Minibinder against a Bacteroidota ATPase: mutations at the interface, one trial at a time

The target is an ATPase from Bacteroidota, and the sequence shown may be only one domain of it. The binder is a 93-residue helical minibinder.

Target sequence: MLQKINFKITIHAPKETVWSVLWEDTSYRKWTKVFSEGSHAVSDWQEGSKVLFLDGNGHGMFSKIYKKVPHTFMGFEHLGIVKDAIEQPLDEKAKAWSGAKEDYSLTEKNGITHLEVSMDSDKEFENYFKNTFPKALEIVKQLSEKSI

Starting design: QRRLTPRERRERIRELRERRDLIQDFLEIFFSPRIIRRAARIVFGLDDDDDDDDDDDDDDAEFLEDDNAQFTIQLLLRLKRINREIRELERQQ

Structure prediction before any mutation:
């Protein structure tokens, strides 16, 4: 059963800077490393396109960008798992992951960006995300504020 | 404590197996095999492991300070409890 959890952080940088830190390859690898060594994404980053969220061994998730509003919103819908860089078939096991959303919202007020991450998670993993996501977002903040 | 009917017992086993599979997938997606193996030696007590890669085998105290190691251990302990509960329910069949 999926439950929605939210994370918020205030970043003293324009939303365009924060957006670039989130999704450009070099900085993406830096802030997501807290989740997995070698973390990276393979995508053309277009709305409607697939994203492979991978670790250094080619394991991870494949997802769809279901909504993209540049510098404001990036929404992912998770579809299944990837093993050895190969998308696994959707079967009864993949059903637990399919349809989970992970949304990134940026709003800017007076030159300060408010980033909110909203994600669907199984309760079993809630503590992992609650302990880890704030660390990841702190890196996003540091990289964004360093860029200005 | 109220006993489960045979139908309720089968449903509980199915639920536990689904939960186990979900936790196993999460471990494979988010944690490296090396962290999982080392944590498994701690949780299950060197079941018959192979010898480790002696990768500068630092003491367990340093490993246990790592957040990923802590969460891997927590999830493996959960798997251990799930497996024990499944075995108990199967013995009642």
């Amino acid at each position: 059963m999926l439950q929605k959890i939210n994370f918020k952080i205030t970043i003293h940088a324009p939303k365009e800077t924060v957006w670039s830190v989130l999704w450009e390859d070099t900085s993406y690898r830096k802030w997501t490393k807290v989740f997995s060594e070698g973390s990276h994404a393979v995508s053309d980053w277009q709305e409607g396109s697939k994203v492979l969220f991978l670790d250094g061994n080619g394991h991870g998730m494949f997802s769809k960008i279901y909504k993209k509003v540049p510098h404001t919103f990036m929404g992912f819908e998770h579809l299944g798992i990837v093993k050895d860089a190969i998308e696994q078939p959707l079967d009864e096991k993949a059903k637990a992951w399919s349809g989970a959303k992970e949304d990134y919202s940026l709003t800017e007020k007076n030159g300060i960006t408010h980033l909110e991450v909203s994600m669907d998670s199984d309760k079993e993993f809630e503590n992992y995300f609650k302990n880890t996501f704030p660390k990841a977002l702190e890196i996003v903040k540091q990289l964004s504020e360093k860029s200005i | 404590q109220r006993r489960l009917t045979p139908r309720e017992r089968r449903e509980r086993i199915r639920e536990l197996r689904e939960r186990r599979d979900l936790i196993q997938d999460f471990l494979e997606i988010f944690f490296s095999p090396r962290i999982i193996r080392r944590a498994a030696r701690i949780v299950f007590g060197l079941d018959d492991d192979d010898d480790d890669d002696d990768d500068d085998d630092d003491d367990d105290a340093e490993f246990l300070e790592d957040d990923n190691a802590q969460f891997t251990i927590q999830l493996l302990l959960r798997l251990k409890r799930i497996n024990r509960e499944i075995r108990e329910l199967e013995r009642q069949q």

The starting design sits on the target mainly through its helix 1, with helix 4 alongside. From helix 1, the binder's Leu22, Ile23 and Phe26 lie against a greasy patch that includes the target's Trp97 and Phe125, and Phe26 and Phe30 reach the target's Tyr128 and Phe129. Further along, the binder's Ile29 covers the target's Gly60, Met61 and Ile81. Charge pairs frame this core: binder Arg19 with target Asp122 and Glu124, Asp25 with Lys93, and Glu28 with Lys83. From helix 4, Phe71 meets the target's Tyr128 and Asn131, Leu75 meets Phe125, Asp67 pairs with Lys135, and Arg78 pairs with Glu124. Phe31, in the loop after helix 1, also rests on Tyr128.

The structures are models, and every effect on binding given here is a computed interface score, not a laboratory result. Each trial is compared with the baseline, the best design up to that point.

1. Trial 1 combined isoleucine 29 to glutamine (helix 1) with leucine 75 to valine (helix 4), and it ranked far lower than the starting design, so the baseline stayed put. Ile29 had covered the target's Gly60, Met61 and Ile81, and Leu75 had touched Phe125. The model did not place the mutated binder reliably, so there are no new contacts to compare. Putting a polar glutamine against nonpolar target side chains may have contributed, but the two mutations cannot be separated.

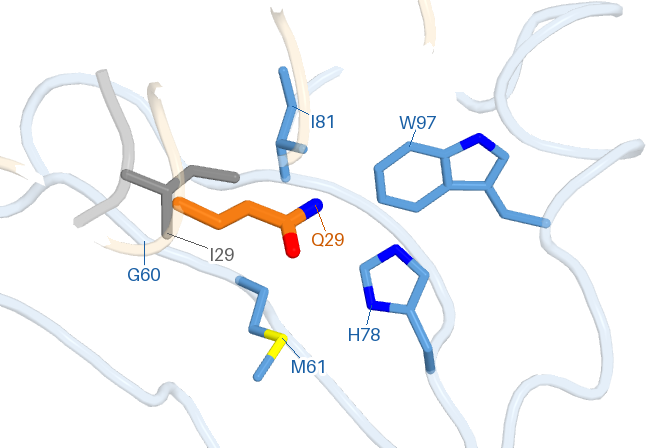
Close-up of isoleucine 29 to glutamine, with the old side chain in gray, the new one in orange and the target's Gly60, Met61, His78, Ile81 and Trp97 in blue. Only one of the repeated predictions is pictured each time, with dashes for its possible hydrogen bonds; the text counts only contacts that most of the models share.

2. Trial 2 paired arginine 19 to proline with glutamic acid 28 to glutamine, both in helix 1. By the score it was far inferior, and the baseline was unchanged. Arg19 had formed salt bridges with the target's Asp122 and Glu124, and Glu28 one with Lys83. Again no trustworthy placement came out of the model. Proline tends to disrupt helices, which is a likely part of the problem, although both mutations also removed a charge.

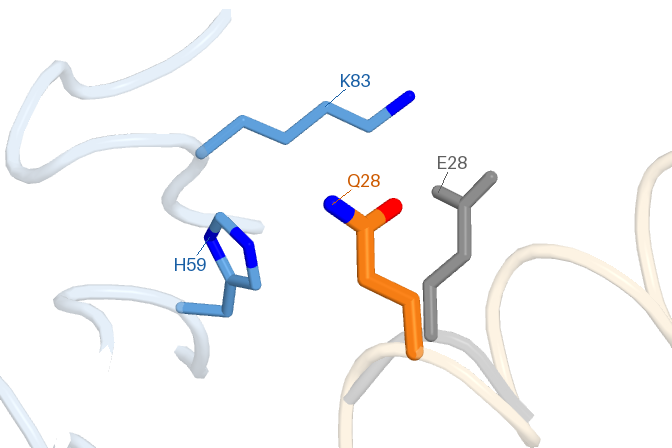
Close-up of glutamic acid 28 to glutamine, with the target's His59 and Lys83.

3. Trial 3 joined aspartic acid 25 to glutamic acid (helix 1) and asparagine 68 to tyrosine (helix 4). It underperformed the baseline in silico, which therefore carried on as before. Asp25 had held a salt bridge with the target's Lys93 and leaned on Trp97; Glu25 still lay against Lys93, but without the salt bridge or the Trp97 contact. Residue 68 made only glancing contact either way. The longer acid may fit this spot less well, even though the charge is the same.

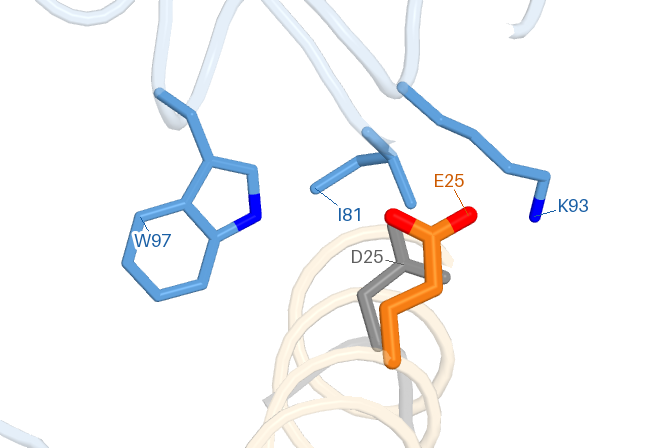
Close-up of aspartic acid 25 to glutamic acid, with the target's Ile81, Lys93 and Trp97.

4. Trial 4 brought leucine 22 to methionine and glutamic acid 28 to leucine, both in helix 1. The modelled interface improved, and both mutations entered the baseline. Met22 kept Leu22's contacts with the target's Trp97, Asp122 and Phe125 and added Ala96. Leu28 gave up the salt bridge with Lys83 but covered His59 as well as Lys83. Extra nonpolar contact may have outweighed the lost charge pair, though the share due to each mutation is unknown.

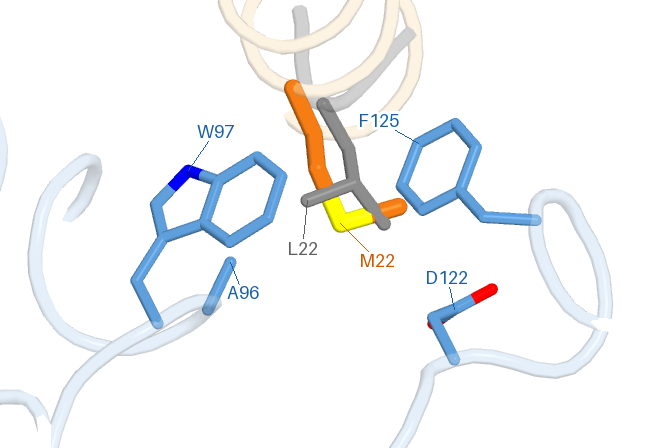
Close-up of leucine 22 to methionine, with the target's Ala96, Trp97, Asp122 and Phe125.

5. Trial 5 changed two aromatic residues: phenylalanine 31 to asparagine (loop) and phenylalanine 71 to serine (helix 4). The result ranked lower, and the baseline held. Phe31 had rested on the target's Tyr128, and Phe71 on Asn127, Tyr128 and Asn131; their replacements made only slight contact. The binder's Asp67 also lost its salt bridge with Lys135 and its hydrogen bond to Asn131. A new hydrogen bond from the backbone of Phe30 to Tyr128 did not make up the difference. Small polar side chains probably cover Tyr128 too poorly.

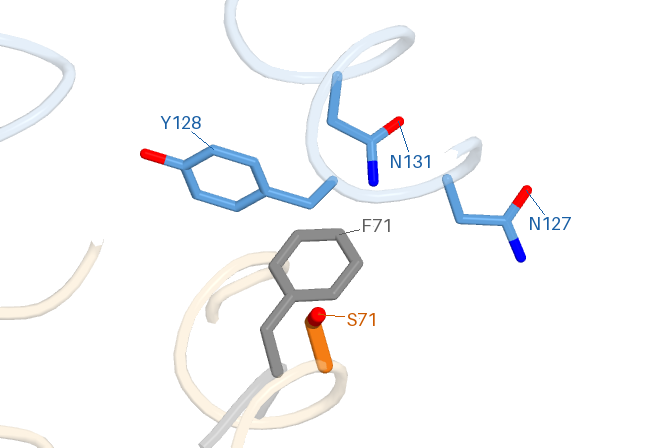
Close-up of phenylalanine 71 to serine, with the target's Asn127, Tyr128 and Asn131.

6. Trial 6 put arginine 19 to threonine together with methionine 22 to isoleucine, in helix 1. It came out far inferior by the score, leaving the baseline as it was. Thr19 lost both salt bridges, to the target's Asp122 and Glu124, and merely touched Glu124. Ile22 kept Ala96, Trp97 and Phe125 but no longer met Asp122. The missing charge is one plausible cause, yet these modest contact changes do not fully account for so large a drop.

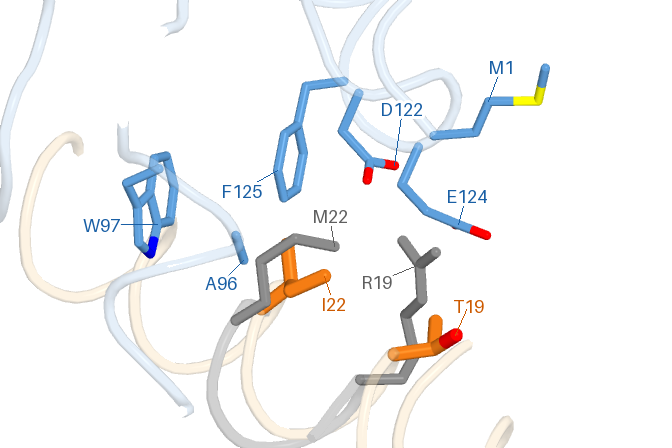
Close-up of methionine 22 to isoleucine and arginine 19 to threonine, with the target's Met1, Ala96, Trp97, Asp122, Glu124 and Phe125.

7. Trial 7 held phenylalanine 26 to lysine (helix 1) and phenylalanine 71 to leucine (helix 4). It ranked far below the baseline, which was retained. Phe26 had been surrounded by the target's Trp97, Phe125, Tyr128 and Phe129, and Phe71 had covered Asn127, Tyr128 and Asn131. No dependable pose followed, so the new contacts are unknown. A charged lysine among those aromatic rings is the likelier liability, but that remains an inference.

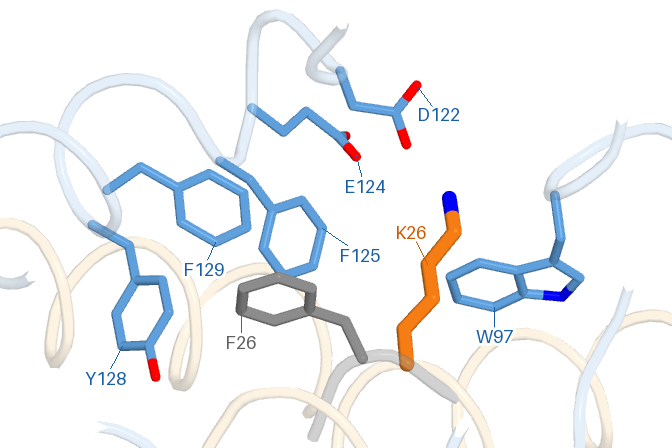
Close-up of phenylalanine 26 to lysine, with the target's Trp97, Asp122, Glu124, Phe125, Tyr128 and Phe129.

8. Trial 8 introduced aspartic acid 67 to glutamic acid and leucine 75 to phenylalanine, both in helix 4. This pair outperformed the baseline in silico and replaced it. Glu67 preserved the hydrogen bond to the target's Asn131 and the salt bridge with Lys135. Phe75 still met Phe125 and now also lay against Glu124, while the binder's Phe30 gained contact with Phe35. The larger, aromatic side chain at 75 may cover the target better, though the trial does not isolate it.

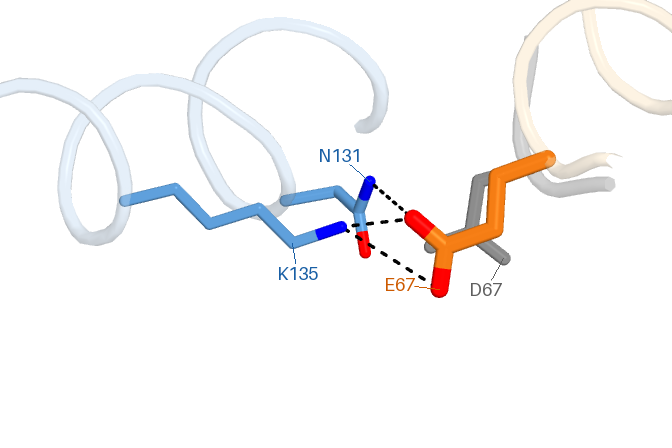
Close-up of aspartic acid 67 to glutamic acid, with the target's Asn131 and Lys135.

9. Trial 9 comprised arginine 19 to threonine (helix 1) and leucine 79 to isoleucine (helix 4). The score hardly moved, and the baseline was kept. Thr19 again lost the salt bridges with the target's Asp122 and Glu124, keeping only a touch on Glu124. Residue 79 had no steady target contact before or after. Met22 gained contact with Glu124 as Phe75 lost it. The Arg19 charge pairs therefore seem to add little to the prediction here.

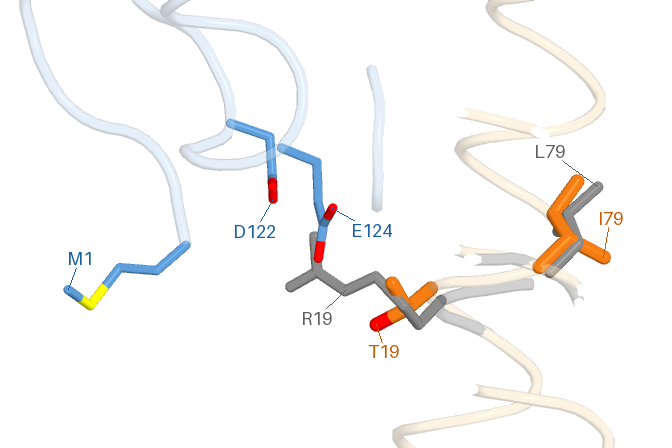
Close-up of arginine 19 to threonine and leucine 79 to isoleucine, with the target's Met1, Asp122 and Glu124.

10. Trial 10 consisted of methionine 22 to arginine (helix 1) and phenylalanine 31 to tyrosine (loop). The modelled interface deteriorated sharply, and the baseline stood. Arg22 gained a salt bridge with the target's Asp122 but gave up Trp97 and Phe125, while Arg19 lost its own bridge to Asp122. Tyr31 still rested on Tyr128. One new charge pair probably does not repay the loss of nonpolar contact at 22.

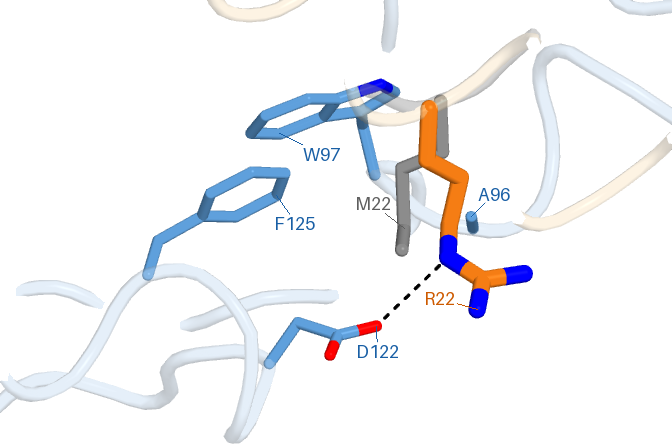
Close-up of methionine 22 to arginine, with the target's Ala96, Trp97, Asp122 and Phe125.

11. Trial 11 coupled phenylalanine 26 to tyrosine with isoleucine 29 to histidine, both in helix 1. It ranked far lower, so neither was carried forward. Phe26 had filled the space by the target's Trp97, Phe125, Tyr128 and Phe129, and Ile29 had covered Gly60 and Ile81. The modelled pose was too uncertain to read new contacts from. Both replacements add polarity to nonpolar surroundings, which may be the reason.

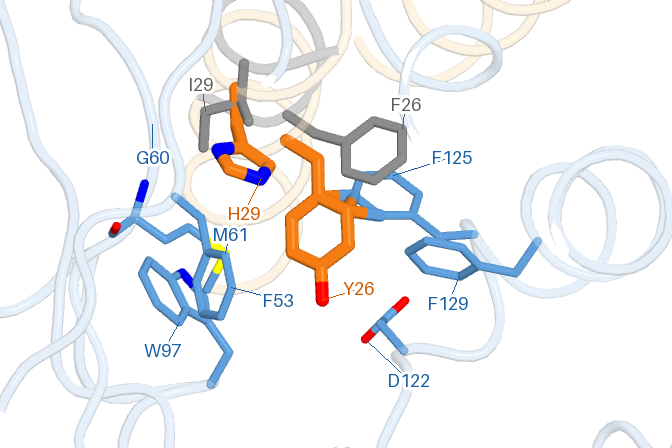
Close-up of phenylalanine 26 to tyrosine and isoleucine 29 to histidine, with the target's Phe53, Gly60, Met61, Trp97, Asp122, Phe125 and Phe129.

12. Trial 12 set arginine 19 to threonine (helix 1) beside aspartic acid 49 to glycine (loop). By the score it was practically level with the baseline, which did not change. Thr19 touched the target's Glu124 but formed no salt bridge. Residue 49 had no steady contact with the target in either form. Around them, Met22 gained contact with Glu124, while Phe75 and Arg78 no longer packed against it. These small exchanges appear to balance out.

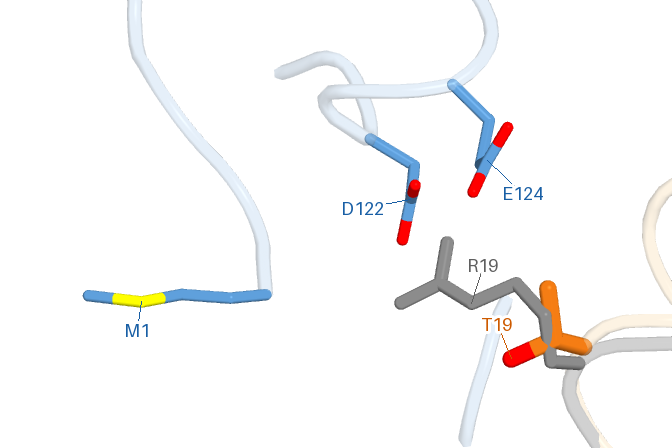
Close-up of arginine 19 to threonine, with the target's Met1, Asp122 and Glu124.

13. Trial 13 featured isoleucine 23 to phenylalanine (helix 1) and glutamic acid 67 to tryptophan (helix 4). It was far inferior by the score, and the baseline survived. Phe23 touched the same target residues as Ile23, Glu124 and Phe125. Trp67 still lay against Asn131, but its hydrogen bond there and the salt bridge with Lys135 were gone. Met22 also lost Trp97, and Phe30 lost Phe35. Losing the negative charge near Lys135 is a reasonable suspect, though bulk at 23 could matter too.

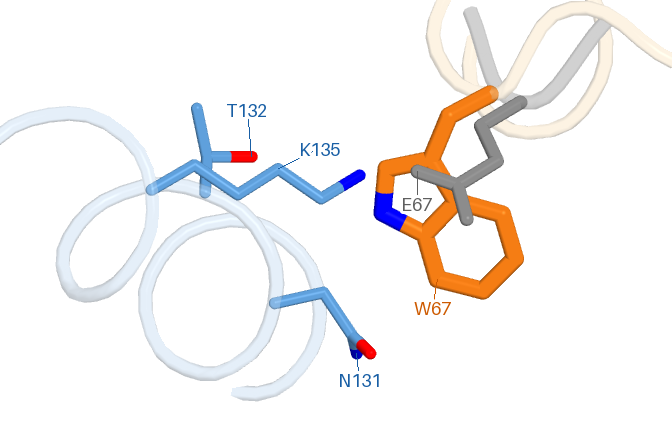
Close-up of glutamic acid 67 to tryptophan, with the target's Asn131, Thr132 and Lys135.

14. Trial 14 matched isoleucine 29 to leucine (helix 1) with arginine 78 to serine (helix 4). It neither outperformed nor underperformed the baseline to any real degree, and the baseline remained. Leu29 still covered the target's Gly60 and exchanged Ile81 for Met61. Ser78 replaced a salt bridge with Glu124 by a hydrogen bond to it. Leucine is as nonpolar as isoleucine, which may be why position 29 accepted it.

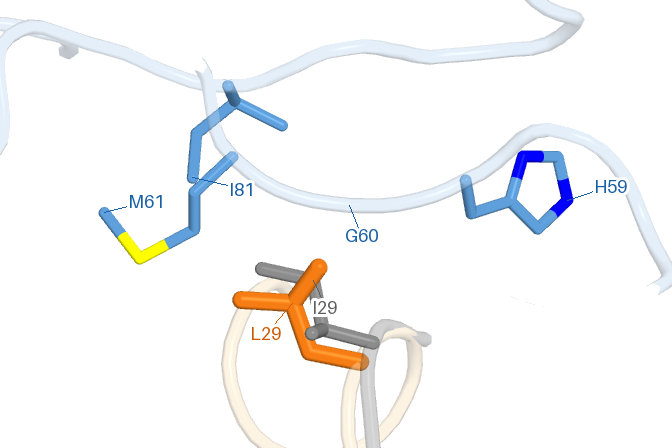
Close-up of isoleucine 29 to leucine, with the target's His59, Gly60, Met61 and Ile81.

15. Trial 15 united aspartic acid 21 to asparagine (helix 1) and phenylalanine 75 to leucine (helix 4). It ranked lower, and the baseline was left alone. Asn21 still lay against the target's Lys93, but without a negative charge. Leu75 kept Phe125 and lost Glu124, and Glu67 lost its hydrogen bond to Asn131. The smaller side chain at 75 may cover less of the target, but the lost charge at 21 could also contribute.

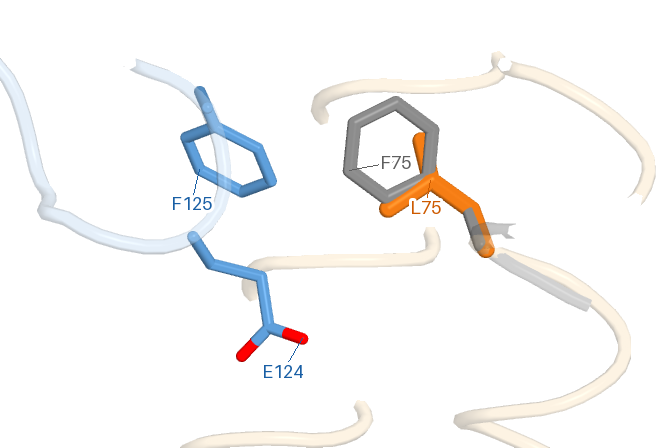
Close-up of phenylalanine 75 to leucine, with the target's Glu124 and Phe125.

16. Trial 16 had methionine 22 to arginine and phenylalanine 26 to leucine, both in helix 1. The modelled interface was much worse, and the baseline was not replaced. Arg22 formed a salt bridge with the target's Asp122 but lost Trp97 and Phe125, and Arg19 lost its bridge to Asp122. Leu26 kept Trp97 and Phe125 but not Tyr128 or Phe129. Less nonpolar and aromatic contact is the simplest explanation.

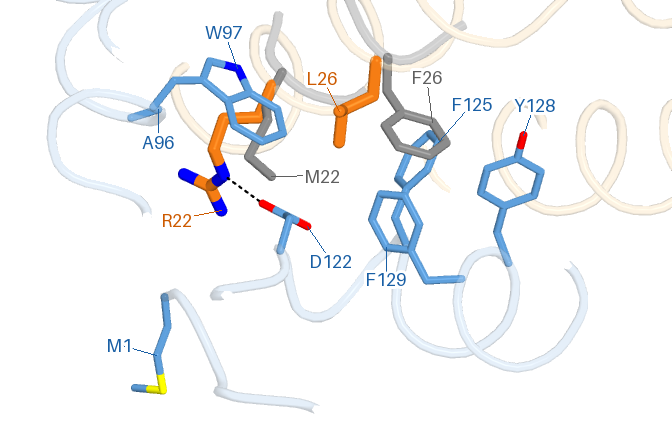
Close-up of methionine 22 to arginine and phenylalanine 26 to leucine, with the target's Met1, Ala96, Trp97, Asp122, Phe125, Tyr128 and Phe129.

The overall best was the baseline set in trial 8, which differs from the start by Met22, Leu28, Glu67 and Phe75. It ranked far higher than the starting design, and its modelled interface is a confident one.

Best design: QRRLTPRERRERIRELRERRDMIQDFLLIFFSPRIIRRAARIVFGLDDDDDDDDDDDDDDAEFLEDENAQFTIQFLLRLKRINREIRELERQQ

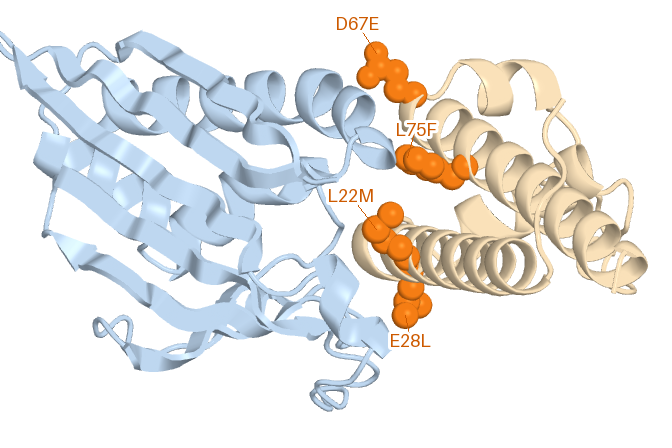
The whole complex of the best design, with the target in pale blue, the binder in pale orange and the side chains that differ from the start as orange spheres.

What this target wants, as far as the predictions favor anything, is a nonpolar, largely aromatic core with a few charges around it. Position 26 carries much of that core and favors phenylalanine: lysine, tyrosine and leucine each appeared in a trial that ranked far lower, always with a partner mutation. Position 22 favors methionine. Arginine there fell far behind twice, and so did isoleucine once, alongside a threonine 19 that later cost almost nothing against a newer baseline. Position 29 favors a nonpolar side chain: leucine was tolerated, while glutamine and histidine appeared in poor trials.

On helix 4, phenylalanine looks best at 75 and 71, to cover the target's Phe125 and Tyr128, and an acid at 67 suits Lys135. Leucine at 28 was part of an improvement, and aspartic acid looks preferable to glutamic acid at 25. Each of these rests on paired mutations. Position 31 is unresolved, because tyrosine kept the contact but was seen only beside arginine 22.

The salt bridges to the target's Glu124 look less critical: threonine at 19 and serine at 78 left the score about level. Things to avoid are charged or polar side chains at 22, 26 and 29, and probably proline within helix 1. One loose end is the binder's Glu18, which sits close to the target's Glu92, a like charge that no trial addressed.